# Side-chain swaps in a minibinder for an M15 family metallopeptidase

A binder for this site on an M15 family metallopeptidase from Eubacteriales faced a mixed chemical problem. Aliphatic and aromatic side chains, many of them on loops, lay beside a helical stretch rich in lysine, arginine and amides. Covering such a surface means burying nonpolar groups without depriving polar ones of partners.

Target sequence: MYKLSIVNEDRPLDALYIPESLVCEPVMHIWLVKEVYEAFYEMNRALQREGLPSIYGRRGYLCFAYQKKLFQNEVQKNIRQGLKAELAYEKARRTLMPPGCSEHQLGLCIDIALHHMQQDNSISIYEESPQFHWMREYATSYGFILRYPKDKMFYTKFSYRPWHYRYVGIGHAKKMAKLGLCLEEYYEAFYKE

Starting minibinder, 85 residues: MKVTLIQKVPLERLNEFAIFVLQKLKNMKGIKKLKIQFDANDDNPDEAIVIIKFEADSEEDLEKVKEKLEEIREEVGDVGPIIIL

In silico complex, binder last:
């Protein structure tokens, strides 16, 4: 049940919420739930055994306060670009969750980078990478799903994020992949109350 | 007794600082109603003012919290001194 938690504006997390088992990933110094760290490590090892360049965790657990600062910065950027406050907020929330509304606060997701030093990739460059193609096929074998796929925006209510992978455990990840469901659809079909 | 502590924390250290504070203070005996708030530092936008509020059962419990926060400050690095209001 915890691994299937849906966090969004309708299901926000409390400002003090923190998962119990956070560990620090030693290469990029991001924080992840221990099980997620172990799964990511194994996925990266498997990718490396295929002869592909490594993957890197750019963002993992983000506390409520940090998400608040990120979101406020994005709103202010939009205001500086000429948008009025309401439109600046609406633009920001399409691509960055408000505080409490991001599953990064669960410690169950990773923004996966293609290079240790590179912090920004265009979507087209990311999608052309061999790591992206490999993860599309095999991430579910390690318990990860692509959380915000391009064709599921109606259900997820969030823009396409090819770097954002969510841990749900191998059983659920494989079942979602087989059925072609995003997390919201899967939850509705099997776990709704 | 109601306690308000303030620390200045660089944005780059904020996530780690919050993790340690929440992990180490959340379940400490003798404190309750823990809240973490932060304000913009108008003089330094790359820094947050972190406000830590709680109720302590005794002065001994307050001193234990202060000791823990000093340990966190050392471990995280670049975190400002504890200011008691």
């Amino acid at each position: 049940m915890y691994k299937l938690s849906i966090v969004n504006e309708d299901r926000p997390l409390d400002a003090l919420y923190i998962p119990e088992s956070l560990v620090c990933e030693p290469v990029m110094h991001i924080w992840l739930v221990k099980e997620v760290y172990e799964a990511f490590y194994e996925m990266n090892r498997a990718l490396q055994r295929e002869g592909l360049p490594s993957i890197y965790g750019r963002r993992g657990y983000l506390c409520f306060a940090y998400q608040k600062k990120l979101f406020q910065n994005e709103v202010q950027k939009n205001i500086r670009q000429g948008l009025k406050a309401e439109l600046a907020y609406e633009k920001a929330r399409r691509t960055l969750m408000p505080p409490g509304c991001s599953e990064h606060q669960l410690g169950l997701c990773i923004d996966i980078a293609l290079h240790h030093m590179q912090q920004d990739n265009s979507i087209s460059i990311y999608e052309e990478s061999p790591q992206f193609h490999w993860m599309r096929e095999y991430a579910t074998s390690y318990g990860f799903i692509l959380r915000y796929p391009k064709d599921k925006m109606f259900y997820t209510k969030f823009s396409y994020r090819p770097w954002h992978y969510r841990y749900v455990g191998i059983g659920h990840a494989k079942k979602m992949a087989k059925l072609g469901l995003c997390l919201e659809e899967y939850y509705e079909a099997f776990y709704k109350e | 007794m109601k306690v308000t502590l303030i620390q200045k924390v660089p944005l780059e250290r904020l996530n780690e600082f919050a993790i340690f504070v929440l992990q180490k203070l959340k379940n400490m005996k003798g404190i309750k109603k823990l809240k973490i708030q932060f304000d913009a530092n108008d003089d330094n936008p790359d820094e947050a003012i972190v406000i830590i509020k709680f109720e302590a059962d005794s002065e001994e419990d307050l001193e234990k919290v202060k000791e823990k926060l000093e340990e966190i400050r050392e471990e995280v690095g670049d975190v400002g001194p504890i200011i008691i209001l």

All structures and outcomes here were computed, and none was checked by experiment. Each mutant was made from the incumbent, the best design up to that point, and compared with it.

## 1. N15V/Q23V/F38Y

The triple mutant N15V/Q23V/F38Y was strongly disfavored by the calculation. Binder N15, on helix 1, had hydrogen-bonded to the backbone of target Y61 and C63. Binder Q23 had only grazed target I18 and L22, while F38, on binder strand 2, had rested against target A65. The mutant could not be placed reliably. Valine's side chain cannot form hydrogen bonds, a plausible cause, but the three swaps were not separated.

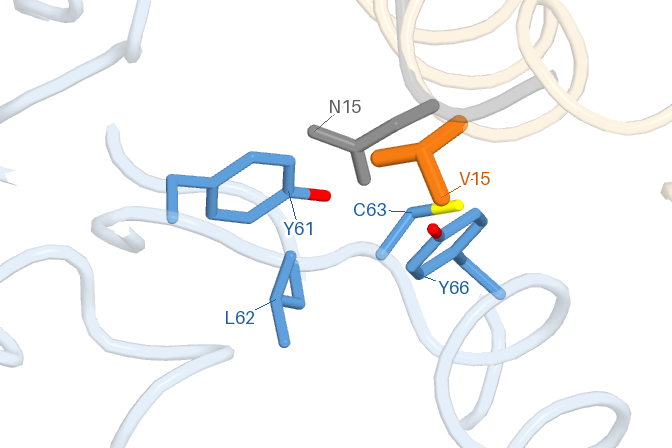
N15V overlaid on the incumbent's pose, with the old side chain gray, the new one orange, and target Y61, L62, C63 and Y66 blue. Dashes in these pictures mark polar contacts in a single prediction; some don't hold up in repeat predictions, and the text doesn't count them.

## 2. F20A

F20A was predicted to bind more weakly. The phenylalanine, on helix 1, had leaned against target W31, and without it the binder's placement was uncertain. Alanine's methyl group was probably too small to replace a contact between two aromatic rings.

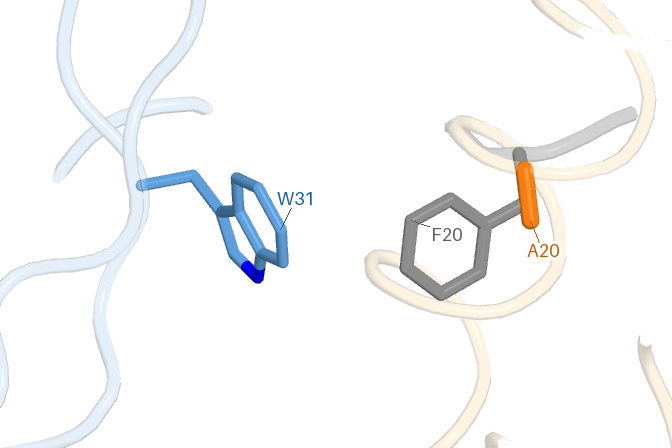
F20A beside target W31.

## 3. E16R

By the model, E16R was less likely to bind. This helix 1 glutamate had also touched target W31, but had formed no salt bridge with the target. The mutant gave no dependable structure, so it was unclear whether arginine's charge or its size mattered.

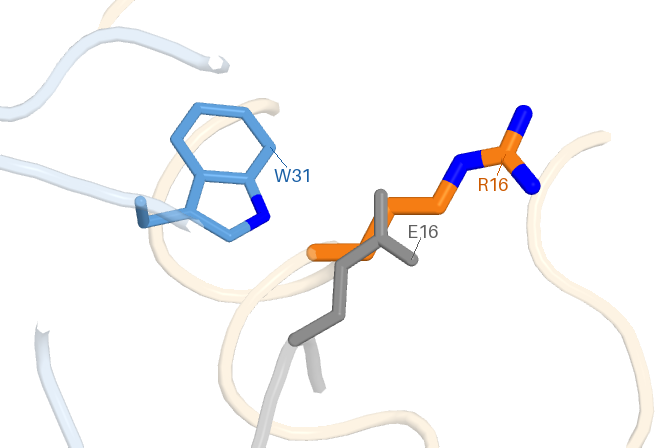
E16R beside target W31.

## 4. L14F/N15L/I19L

Predicted binding fell sharply with L14F/N15L/I19L. On helix 1, L14 had met target A65 and Y66, and I19 had nestled among target I18, L22, W31 and Y61. Those two swaps kept nonpolar character but altered shape, whereas N15L removed the amide that bonded to the target backbone. No trustworthy complex emerged, and no single swap could be blamed.

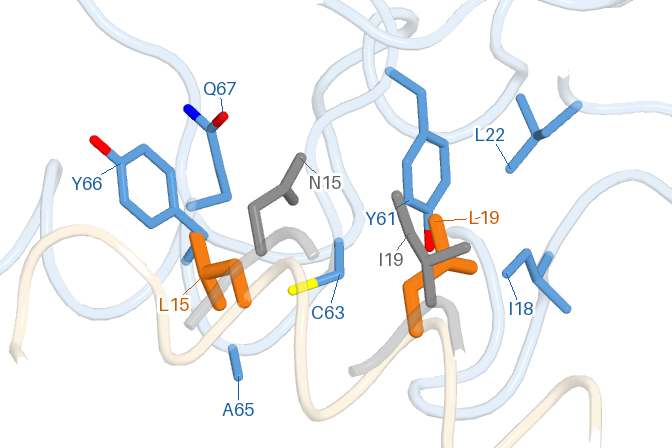
I19L and N15L overlaid on the incumbent's pose, near target I18, L22, Y61, C63 and Y66.

## 5. F20D

The calculation disfavored F20D. The aromatic partner of target W31 became a short, charged side chain, and the binding geometry was left in doubt. Since alanine had also lost ground here, the missing ring was the simplest explanation for both mutants.

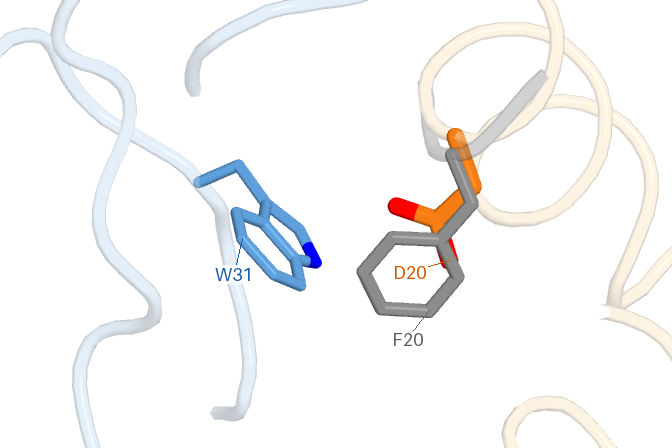
F20D overlaid on the incumbent's pose, next to target W31.

## 6. N15F

N15F alone made binding far less likely, by the model. The asparagine had lain against target L62 while bonding to the backbone on either side of it. Loops often expose backbone groups that an amide can satisfy and a bulky phenyl ring cannot. That explanation remained an inference, as the mutant had no reliable placement.

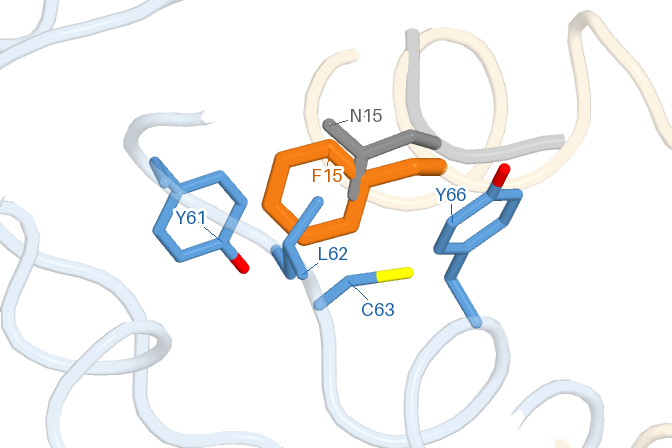
N15F overlaid on the incumbent's pose, among target Y61, L62, C63 and Y66.

## 7. L22K

Weaker binding was predicted for L22K, so the starting design remained the incumbent. Binder L22, on helix 1, had covered target L16 and I18. The mutant's contacts could not be established, but a charged amine was presumably a poor match for that hydrophobic patch.

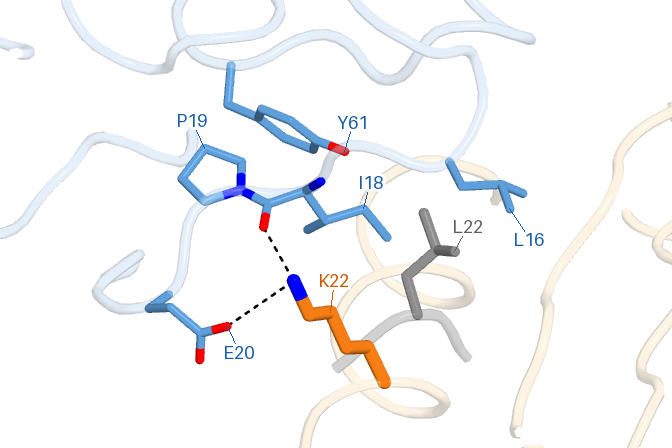
L22K with target L16, I18, P19, E20 and Y61.

## 8. Q37D

Q37D was predicted to bind much more tightly and became the incumbent. The glutamine on strand 2 had lacked a steady target partner, whereas aspartate formed a salt bridge with target K68. Elsewhere, binder L14 and F38 reached target K69, and binder A40 gained a backbone hydrogen bond to target Q72. Binder I19 lost target L22, and binder I36 lost target L16. The new charge pair probably helped settle the binder against the target helix.

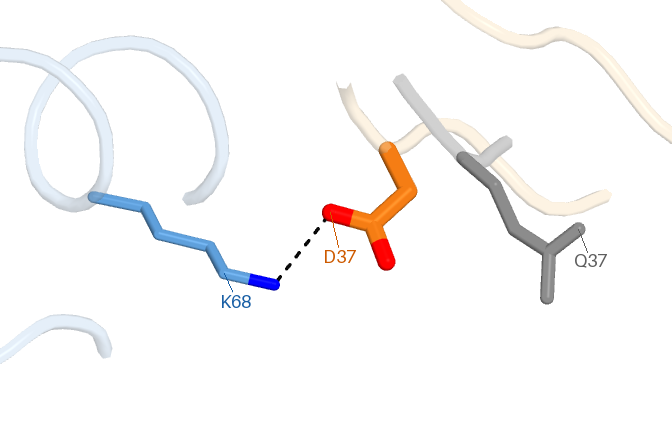
Q37D beside target K68.

## 9. L22Q

L22Q lowered the modelled likelihood of binding and was dropped. Glutamine still touched target I18, as leucine had, but other contacts shifted. Binder N15 lost its hydrogen bond to target Y61, and binder L14 and F38 left target K69. Gains, including a salt bridge from binder D42 to that lysine, apparently did not compensate. Together with L22K, this suggested a preference for a nonpolar side chain here.

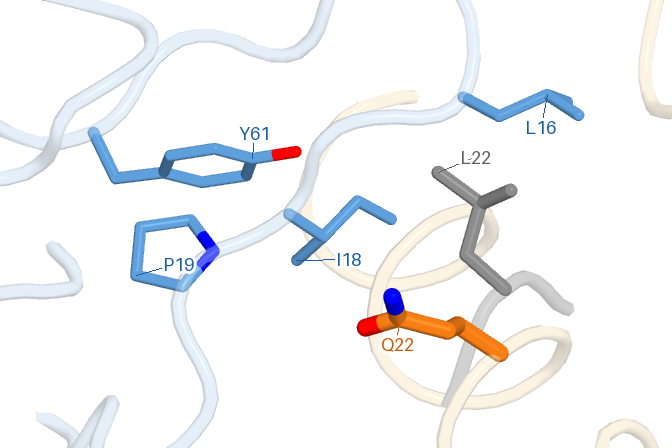
L22Q with target L16, I18, P19 and Y61.

## 10. D57E

The calculation favored D57E, which was carried forward with Q37D. Neither acid at this binder loop position held a lasting contact with the target, and the only interface change was the loss of binder A40's backbone hydrogen bond to target Q72. The contacts did not explain the gain.

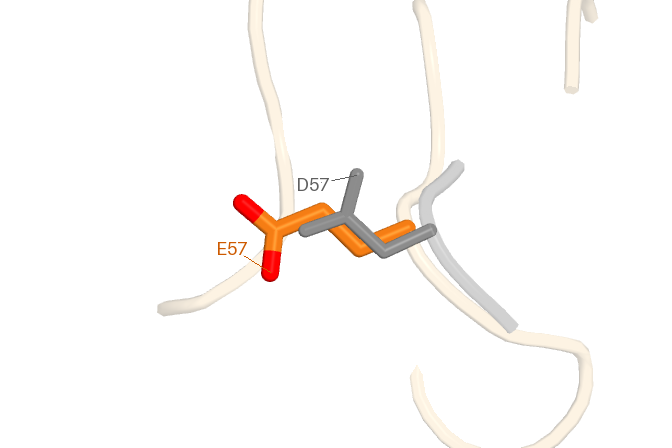
D57E, with no target residue close enough to draw.

## 11. F38V

With F38V, predicted binding tightened, and the swap was kept. In the incumbent, the phenylalanine had lain across target K68, K69 and Q72; valine sat against target A65 and K68. Target K69 now formed a salt bridge with binder D42 and touched binder A48. Valine suits a strand, and its smaller size may have left room for these neighbors to reach the lysine.

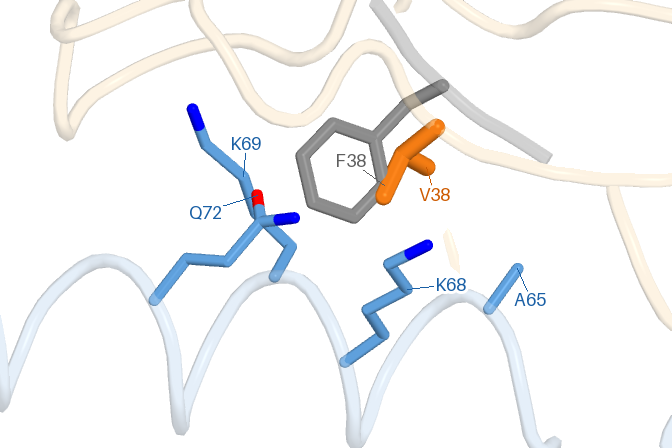
F38V with target A65, K68, K69 and Q72.

## 12. D61V

D61V left predicted binding about the same, and the incumbent stood. This position on binder helix 2 had no consistent target contact with either side chain, which probably explained why removing a charge mattered so little.

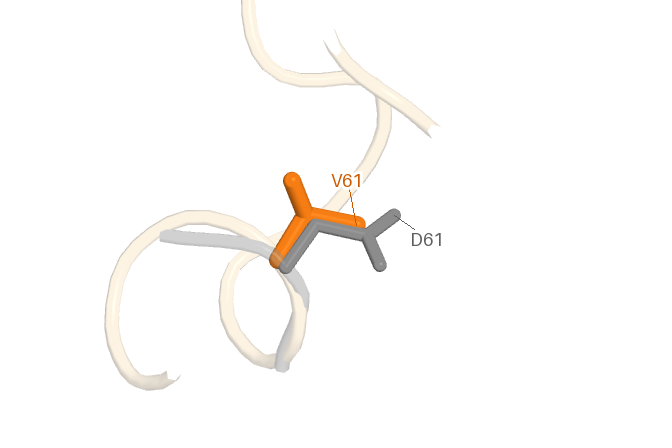
D61V, with no target residue within drawing range.

## 13. A18G/D42Y/D61V

A18G/D42Y/D61V was more likely to bind, by the model, and all three swaps entered the incumbent. On helix 1, glycine only brushed target C63, where alanine had made fuller contact. At binder loop position 42, the salt bridge to target K69 gave way to a backbone hydrogen bond with the same residue. Binder D43 gained a salt bridge with target R80, and binder I36 regained target L16. D61V had been neutral alone, which pointed toward the other two swaps without isolating either.

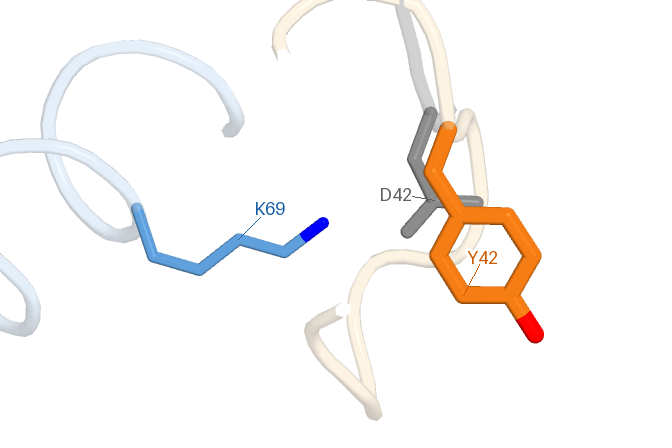
D42Y beside target K69.

## 14. D37S

The calculation was essentially indifferent to D37S, which was not adopted. Serine replaced the salt bridge to target K68 with a hydrogen bond, and binder V38 added a contact with target K69. Given that glutamine had fared much worse than aspartate in an earlier background, a short polar group able to engage the lysine may have mattered more than charge.

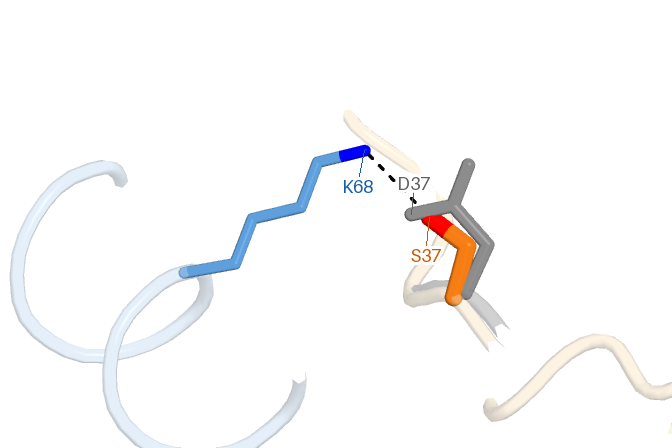
D37S beside target K68.

## 15. N15F

Tried on this incumbent, N15F was predicted to bind far more weakly and was discarded. Binder N15 had still bonded to the backbone of target Y61 and C63, and had touched target L62 and Y66. With phenylalanine, the complex again became uncertain. The gains made elsewhere apparently could not substitute for this amide.

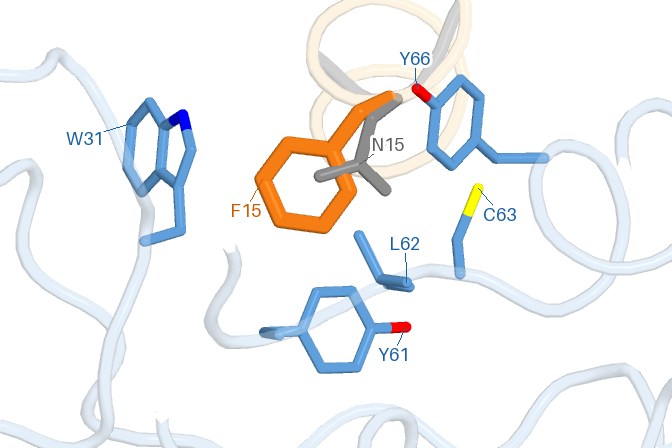
N15F overlaid on the incumbent's pose, with target W31, Y61, L62, C63 and Y66.

## The resulting design

The best design was mutant 13, carrying A18G/Q37D/F38V/D42Y/D57E/D61V. It was strongly favored over the start by the calculation, and its interface was modelled with confidence.

Final sequence: MKVTLIQKVPLERLNEFGIFVLQKLKNMKGIKKLKIDVDANYDNPDEAIVIIKFEAESEEVLEKVKEKLEEIREEVGDVGPIIIL

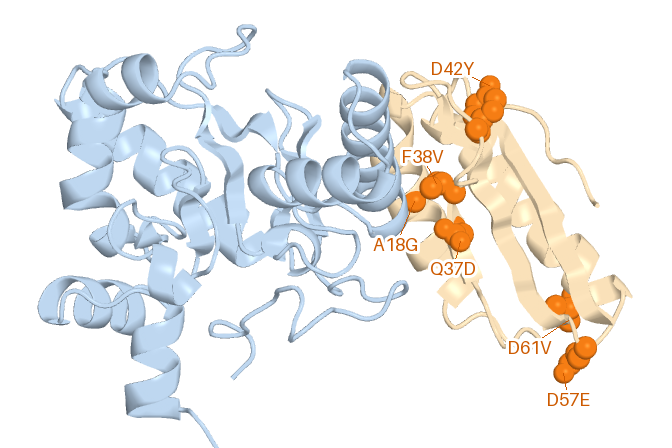
The whole final complex, with the target pale blue, the binder pale orange, and side chains that differ from the start as orange spheres.

## What the predictions favored

On binder helix 1, the predictions favored asparagine at position 15 to pair with the target's loop backbone; every mutant with a nonpolar replacement lost heavily. They also favored an aromatic ring at 20 and glutamate over arginine at 16, both against target W31, and leucine at 22 against target L16 and I18. Binder L11, L14 and I19 supplied further nonpolar contact, though none was varied alone.

Facing the target helix, the calculation preferred a short polar partner for target K68 at binder position 37, either aspartate or serine, and compact valine over phenylalanine at 38. The binder loop from 42 to 45 added polar contacts with target K69, N73 and R80. By these predictions, the swaps to avoid were those that removed the amide at binder position 15, lost the ring at 20, placed arginine at 16, or put a polar or charged side chain at 22.